# Reading the interface between a minibinder and a resolvase-like protein

The target is a resolvase-like protein from Nocardia, possibly a single domain of it.

Target sequence: MNKQISKPAGAHWFTRTPADIGFAHRRKRRRTVVKTAIGYVRTDLAGPSRPRYETLIRTTAVDLGYELLGTLVLAATPLTRLQFLATELAADVVLCPTFEHLEGQVPTGLLTVTDVIVLDPFTTYSRRNPQLLV

The binder is a 91-residue miniprotein.

Starting design: MRKLVEFRFRTKDSPYAARIYEDDEISPDYVYILILDLDSNTAFARSKPRKKIGRLLENFSDNYDEELEEFLIRLVENKDYGEVSPYLEIR

The site combines a target strand (Thr71 to Leu74), a helix bearing Arg81, Phe84, Leu85 and Glu88, and an aromatic loop containing Trp13 and Phe14. All structures and binding changes here come from computation, not experiment.

Each mutant is built on the running best, initially the starting design, and compared with it. Mutations are always in the binder, and target residues are identified as such.

## The binder's sheet and its neighboring loop

What do E6Y, D23W and N41F do to the interaction? Glu6 grazes target Ala9 and Ala11, Asp23 forms a salt bridge with target Arg81, and Asn41 pairs its backbone with target Thr71.

Prediction: They loosen it, and no reliable pose emerges. Tryptophan cannot supply the charge that pairs with Arg81, although any of the three new aromatic side chains could contribute.

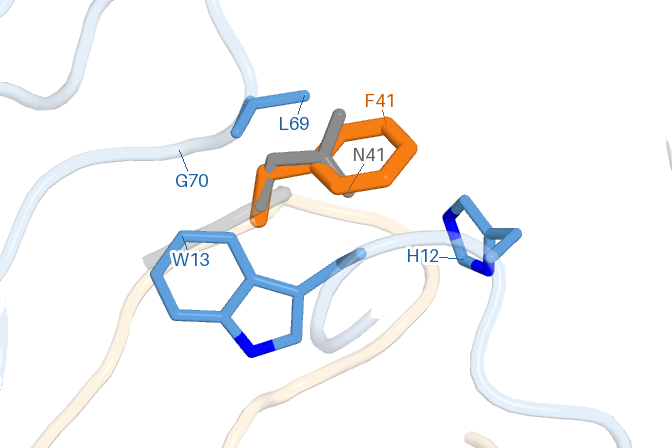
N41F is overlaid on the earlier pose near target Trp13, Leu69 and Gly70, with the old side chain gray, the new one orange and target residues blue. Dashes in these pictures mark polar contacts in a single prediction; some don't hold up in repeat predictions, and the text doesn't count them.

Suppose E25W and L34F are introduced. Glu25 hydrogen-bonds to target Thr80, and Leu34 rests against target Phe14 and Leu85. What happens to binding?

Prediction: It probably weakens, and the binder's placement becomes uncertain. Tryptophan removes a hydrogen-bond acceptor, while phenylalanine may be too bulky for the space leucine fills.

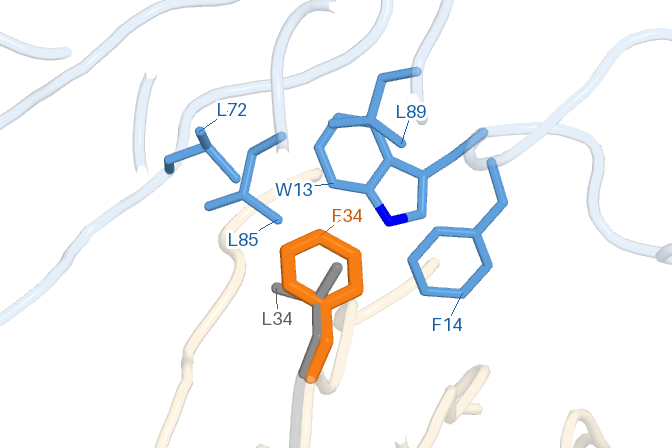
L34F is overlaid on the earlier pose among target Phe14, Leu72 and Leu85.

Is binding preserved, improved or reduced following L36G and F44Q? Leu36 lies against target Trp13 and Phe14, while Phe44 brushes target Arg50, Val73 and Leu74.

Prediction: Reduced, with no dependable pose. Glycine leaves nothing to cover the aromatic pair and may destabilize its strand. Losing the phenylalanine could also matter.

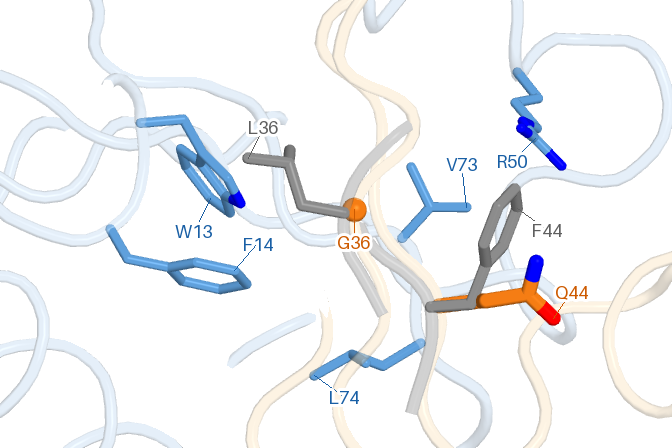
L36G and F44Q are overlaid on the earlier pose with target Trp13, Phe14, Arg50 and Val73.

Can I order R19H with L34Q without worrying about losing binding? Arg19 lies on target Phe14 and forms a salt bridge with target Glu88; Leu34 contacts target Phe14 and Leu85.

Prediction: No, binding likely drops, and the complex is poorly defined. Histidine is shorter than arginine and usually neutral, and glutamine brings polarity to a greasy patch. Either could explain the loss.

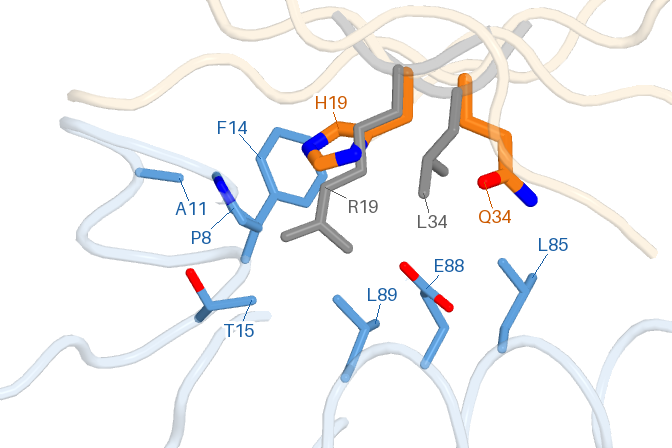
R19H and L34Q are overlaid on the earlier pose near target Phe14, Leu85 and Glu88.

## The binder's tail and outer loops

Is E89Y with R91Y an upgrade? Neither Glu89 nor Arg91 keeps a consistent contact with the target.

Prediction: No, more of a sidegrade, so the starting design stays. The pose shifts and Tyr89 skims target Arg50 and Val73, while Tyr91 finds no lasting partner. These rings probably bury too little surface to help.

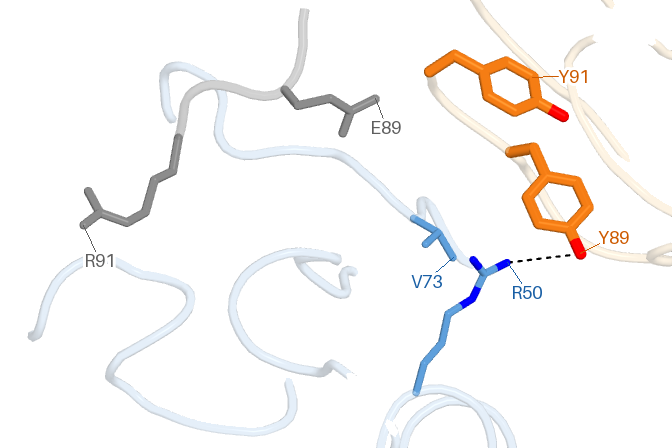
E89Y and R91Y appear with target Arg50 and Val73, the old binder overlaid on the new pose.

Do V84K and L88D leave affinity intact? The binder's Val84 has no regular partner, and its Leu88 only grazes target Ala76.

Prediction: Computed affinity actually increases, and this mutant becomes the running best. Lys84 brushes target Ala75, Asp88 makes no stable contact, and the shifted pose brings binder Ile26 against target Pro78. Charged residues may suit this loop better than greasy ones, but the contacts do not clearly explain the gain.

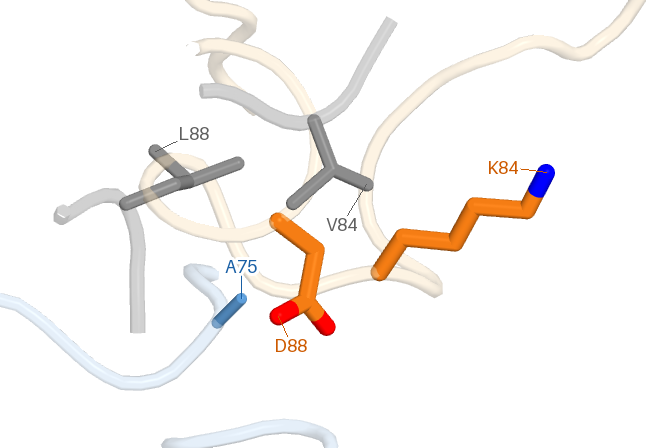
V84K and L88D appear with target Ala75, the old binder overlaid on the new pose.

What do I26M, E69D and S85M do to the interaction? Ile26 now rests on target Pro78, Glu69 has no steady partner, and Ser85 lightly touches target Ala75 and Ala76.

Prediction: They loosen it greatly, leaving no trustworthy pose. Flexible methionine may fit against the proline less well, and aspartate is less favorable than glutamate within a helix. The cause remains unresolved.

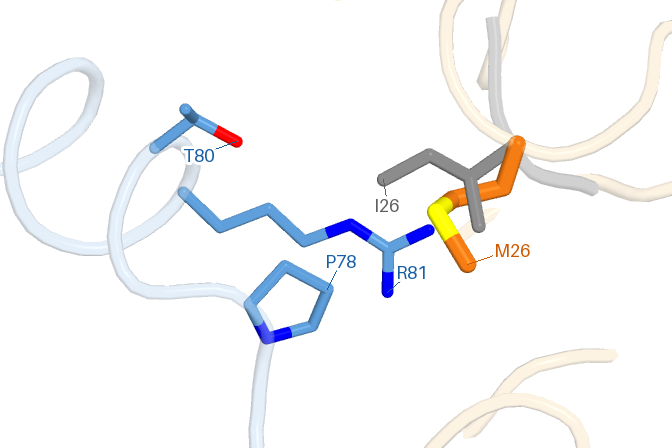
I26M is shown beside target Pro78, Thr80 and Arg81.

## The target's helix and aromatic loop

Suppose Y21T and E83Y are introduced. Tyr21 spreads across target Phe84, Leu85 and Glu88, whereas Glu83 has no consistent contact. What happens to binding?

Prediction: It probably weakens sharply, with no convincing placement. Threonine cannot cover the stretch of helix that a tyrosine ring spans, making Y21T the likelier cause, though it is not tested alone.

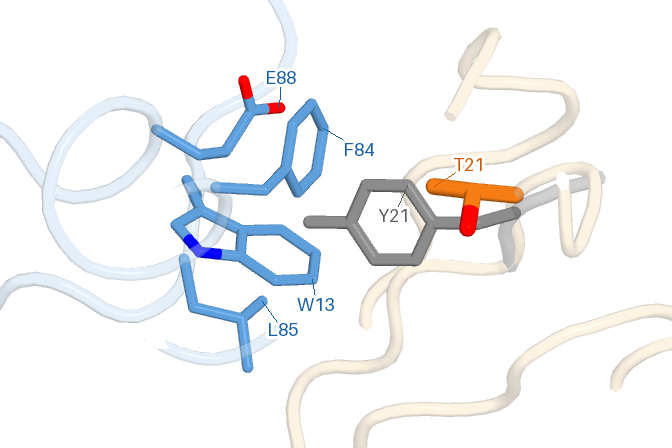
Y21T is overlaid on the earlier pose facing target Phe84, Leu85 and Glu88.

Is binding preserved, improved or reduced following F60L and E66A? Neither Phe60 nor Glu66 touches the target consistently.

Prediction: Preserved, and the running best stays. In a shifted pose, Leu60 meets target Trp13 and binder Ala43 meets target Phe23, while Ala66 has no steady partner. Extra contacts do not necessarily improve a design.

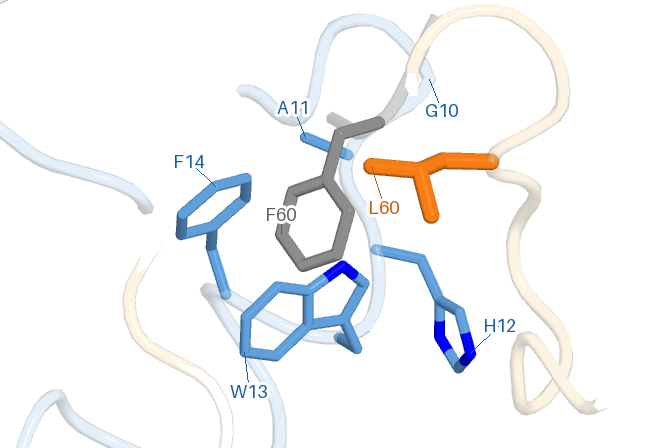
F60L appears near target His12, Trp13 and Phe14, the old binder overlaid on the new pose.

Can I safely order M1V with D23M? Met1 lies against target Arg81 and Phe84, and Asp23 forms its salt bridge with that same arginine.

Prediction: No, binding likely drops steeply, and the pose is unresolved. Valine has less reach than Met1, and position 23 again loses its negative charge. Both mutations plausibly strip partners from target Arg81.

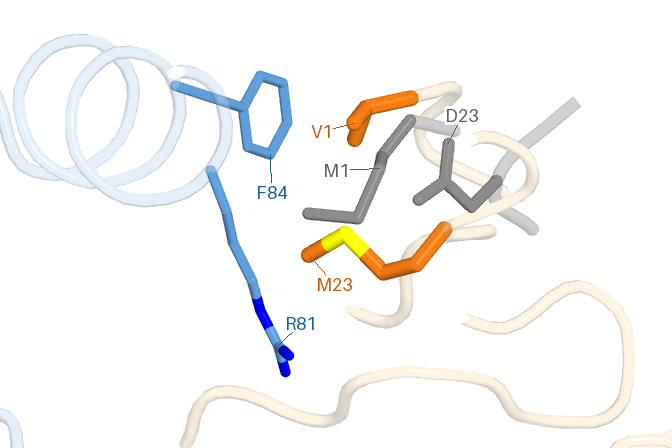
M1V and D23M are shown with target Arg81 and Phe84.

## The paired strands and the surrounding side chains

Is N41H with A45W an upgrade? Asn41 now hydrogen-bonds to the backbone of target Leu69, touches target Gly70 and pairs with target Thr71. Ala45 skims target Val73 and Leu74.

Prediction: No, a large downgrade, without a credible pose. A ring at position 41 may fit poorly against the target backbone, as phenylalanine also suggests, and tryptophan may crowd the paired strands.

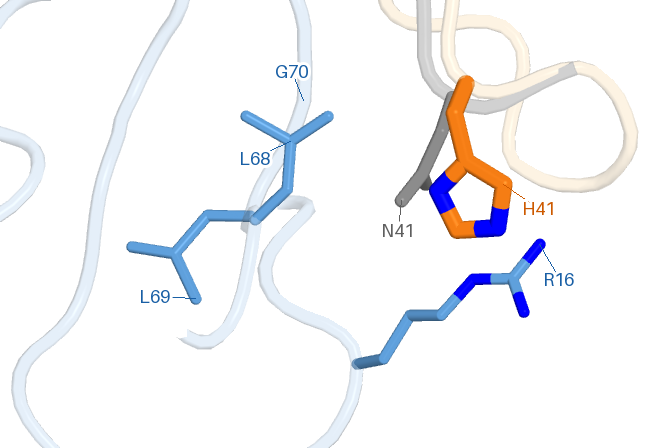
N41H is overlaid on the earlier pose beside target Leu68, Leu69 and Gly70.

Do V5A and L36M leave affinity intact? Val5 has no lasting target contact, and Leu36 currently rests only on target Phe14.

Prediction: Modelled affinity rises, and both mutations join the running best. Met36 reaches target Trp13 as well as Phe14, plausibly because its long, flexible side chain adapts to the rings. Ala5 makes no steady contact, but an indirect effect is possible.

As the pose shifts, binder Tyr21 gains a hydrogen bond to target Glu88, and binder Glu25 gains one to target Thr80 plus a salt bridge to Arg81. Binder Ile26 leaves target Pro78, Tyr87 leaves target Thr77, and Asn41 loses its bond to target Leu69.

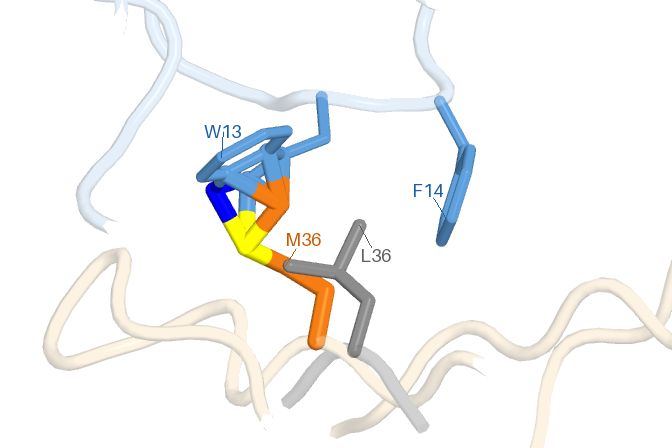
L36M is shown with target Trp13 and Phe14.

What do K3L, E6I and A45P do to the interaction? Lys3, Glu6 and Ala45 lightly touch target Glu88, Phe14 and Leu74, respectively.

Prediction: They loosen it severely, and no firm placement remains. Proline lacks a backbone NH and may distort the strand that pairs with the target. K3L also removes a positive charge near target Glu88.

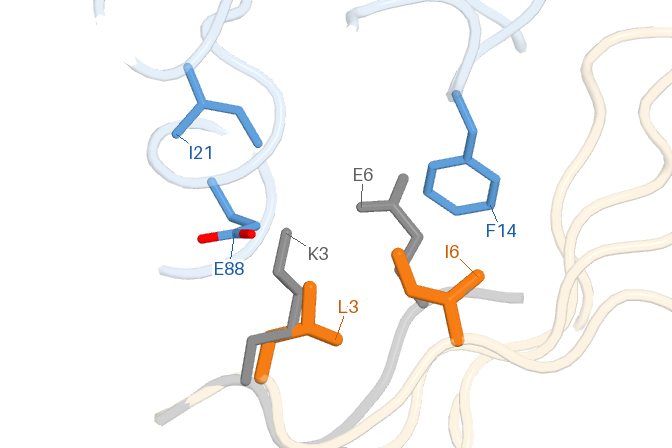
K3L and E6I are overlaid on the earlier pose with target Phe14, Ile21 and Glu88.

Suppose I26F, T42I and A45P are introduced. Ile26 now has no regular partner, Thr42 sits against target Val73, and Ala45 brushes target Leu74. What happens to binding?

Prediction: It probably weakens a great deal, again with an uncertain pose. A45P is shared with the previous mutant, which strengthens the suspicion against proline without proving it.

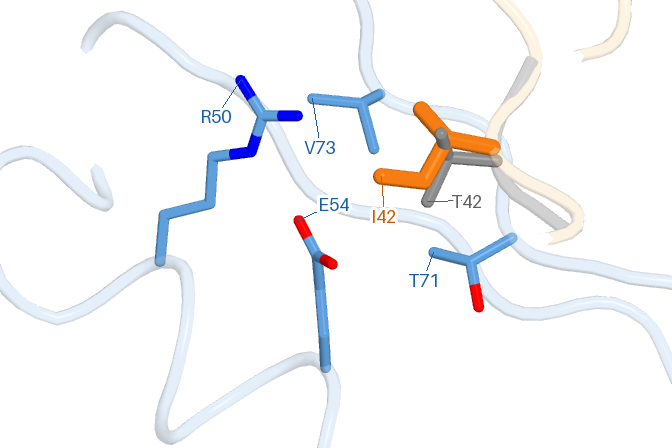
T42I is overlaid on the earlier pose near target Glu54, Thr71 and Val73.

Is binding preserved, improved or reduced following D23Q, E25D and Y32I? Asp23 and Glu25 both form salt bridges with target Arg81, Tyr32 lies against it, and Glu25 also hydrogen-bonds to target Thr80.

Prediction: Greatly reduced, with no well-defined complex. One acid is neutralized, another is shortened and an aromatic ring disappears, so the mutations probably dismantle the arginine's surroundings together.

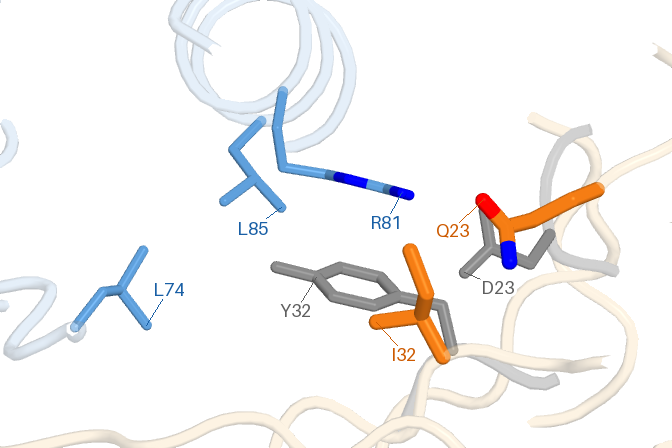
D23Q and Y32I are overlaid on the earlier pose around target Leu74, Arg81 and Leu85.

Can I order E6I, N41Q and T42I without losing binding? Glu6 grazes target Phe14, Asn41 pairs with target Thr71, and Thr42 contacts target Val73.

Prediction: Yes, binding should improve, and all three enter the running best. Gln41 keeps the backbone pairing and adds hydrogen bonds to the backbone of target Leu68 and Leu69, probably helped by its longer, flexible reach. Ile42 lies against target Glu54 as well as Val73, while Ile6 has no steady contact.

The pose shifts too. Binder Lys3 gains a salt bridge with target Glu88, Arg19 reaches target Leu89, and Leu34 trades target Leu85 for Leu72, while Glu25 loses its salt bridge. No single mutation can claim the gain, but E6I and T42I now look less likely to explain the earlier losses.

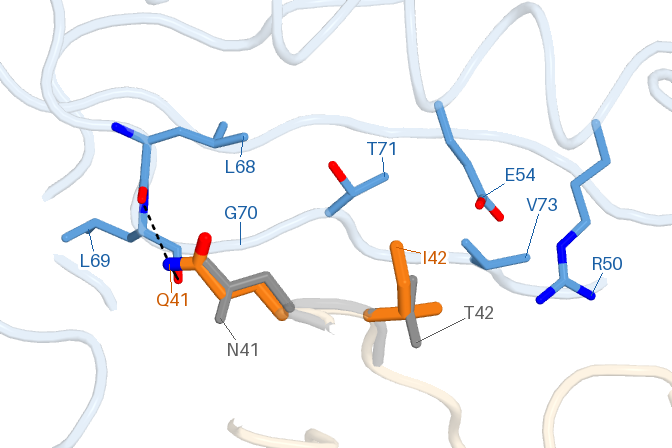
N41Q and T42I appear with target Glu54, Leu68, Leu69 and Val73, the old binder overlaid on the new pose.

Is R8L with I26F an upgrade? Arg8 brushes target Gln4, and Ile26 has no consistent partner.

Prediction: No, binding is expected to stay about level, so neither is kept. Leu8 makes no lasting contact, and Phe26 skims target Thr80 and Arg81. In the shifted pose, binder Lys3 lies against target Glu88 and Met36 against target Gly70, but Arg19 loses its salt bridge and Glu25 loses packing on target Pro78 and Arg81. Gains and losses may cancel.

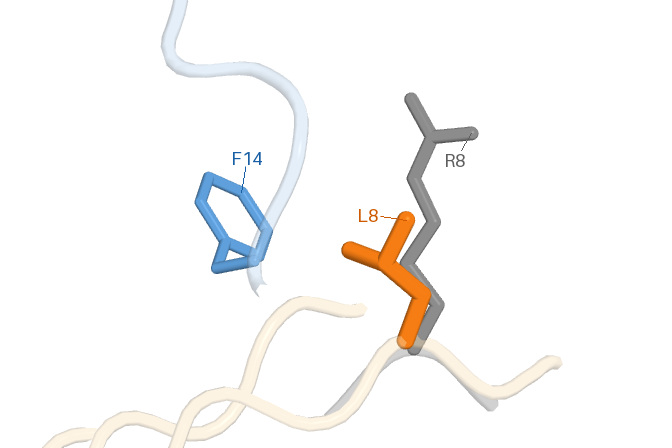
R8L appears with target Phe14, the old binder overlaid on the new pose.

## The whole interface

The overall best carries V5A, E6I, L36M, N41Q, T42I, V84K and L88D. It is predicted to bind far better than the starting design, with a confidently modelled interface.

Final design: MRKLAIFRFRTKDSPYAARIYEDDEISPDYVYILIMDLDSQIAFARSKPRKKIGRLLENFSDNYDEELEEFLIRLVENKDYGEKSPYDEIR

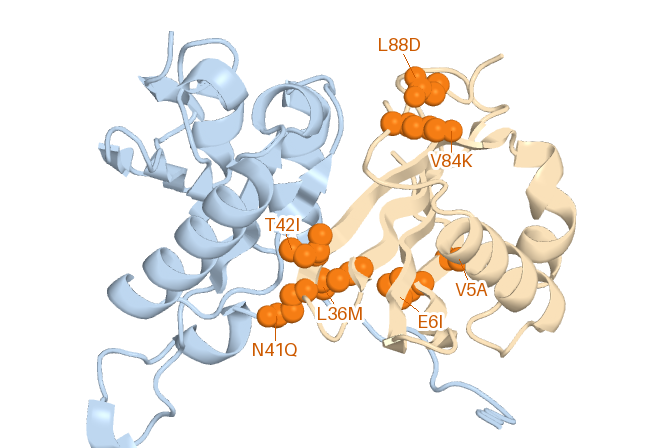
The final complex shows the target in pale blue, the binder in pale orange and the changed side chains as orange spheres.

## What the target wants from a binder

The predictions favor an intact binder strand at positions 41 to 43, paired with target Thr71 and Val73. Position 41 suits a flexible amide that reaches the backbone of target Leu68 and Leu69. A branched hydrophobic residue at 42 lies on target Val73, and small Ala43 fits against target Leu72.

Along the target helix, they favor acids at binder positions 23 and 25, for target Arg81 and Thr80, with Met1 and Tyr32 packed around the arginine. Binder Tyr21 covers target Phe84, while Lys3 and Arg19 supply positive charge to target Glu88. Aliphatic side chains suit binder positions 34 and 36, although Met36 is not among the final model's main contacts.

Because the mutations come in groups, the cautions are inferences. The predictions argue against neutralizing Asp23, shortening Arg19, Tyr21 or Glu25, and placing rings at 41, glycine at 36, phenylalanine or glutamine at 34, or proline or tryptophan at 45.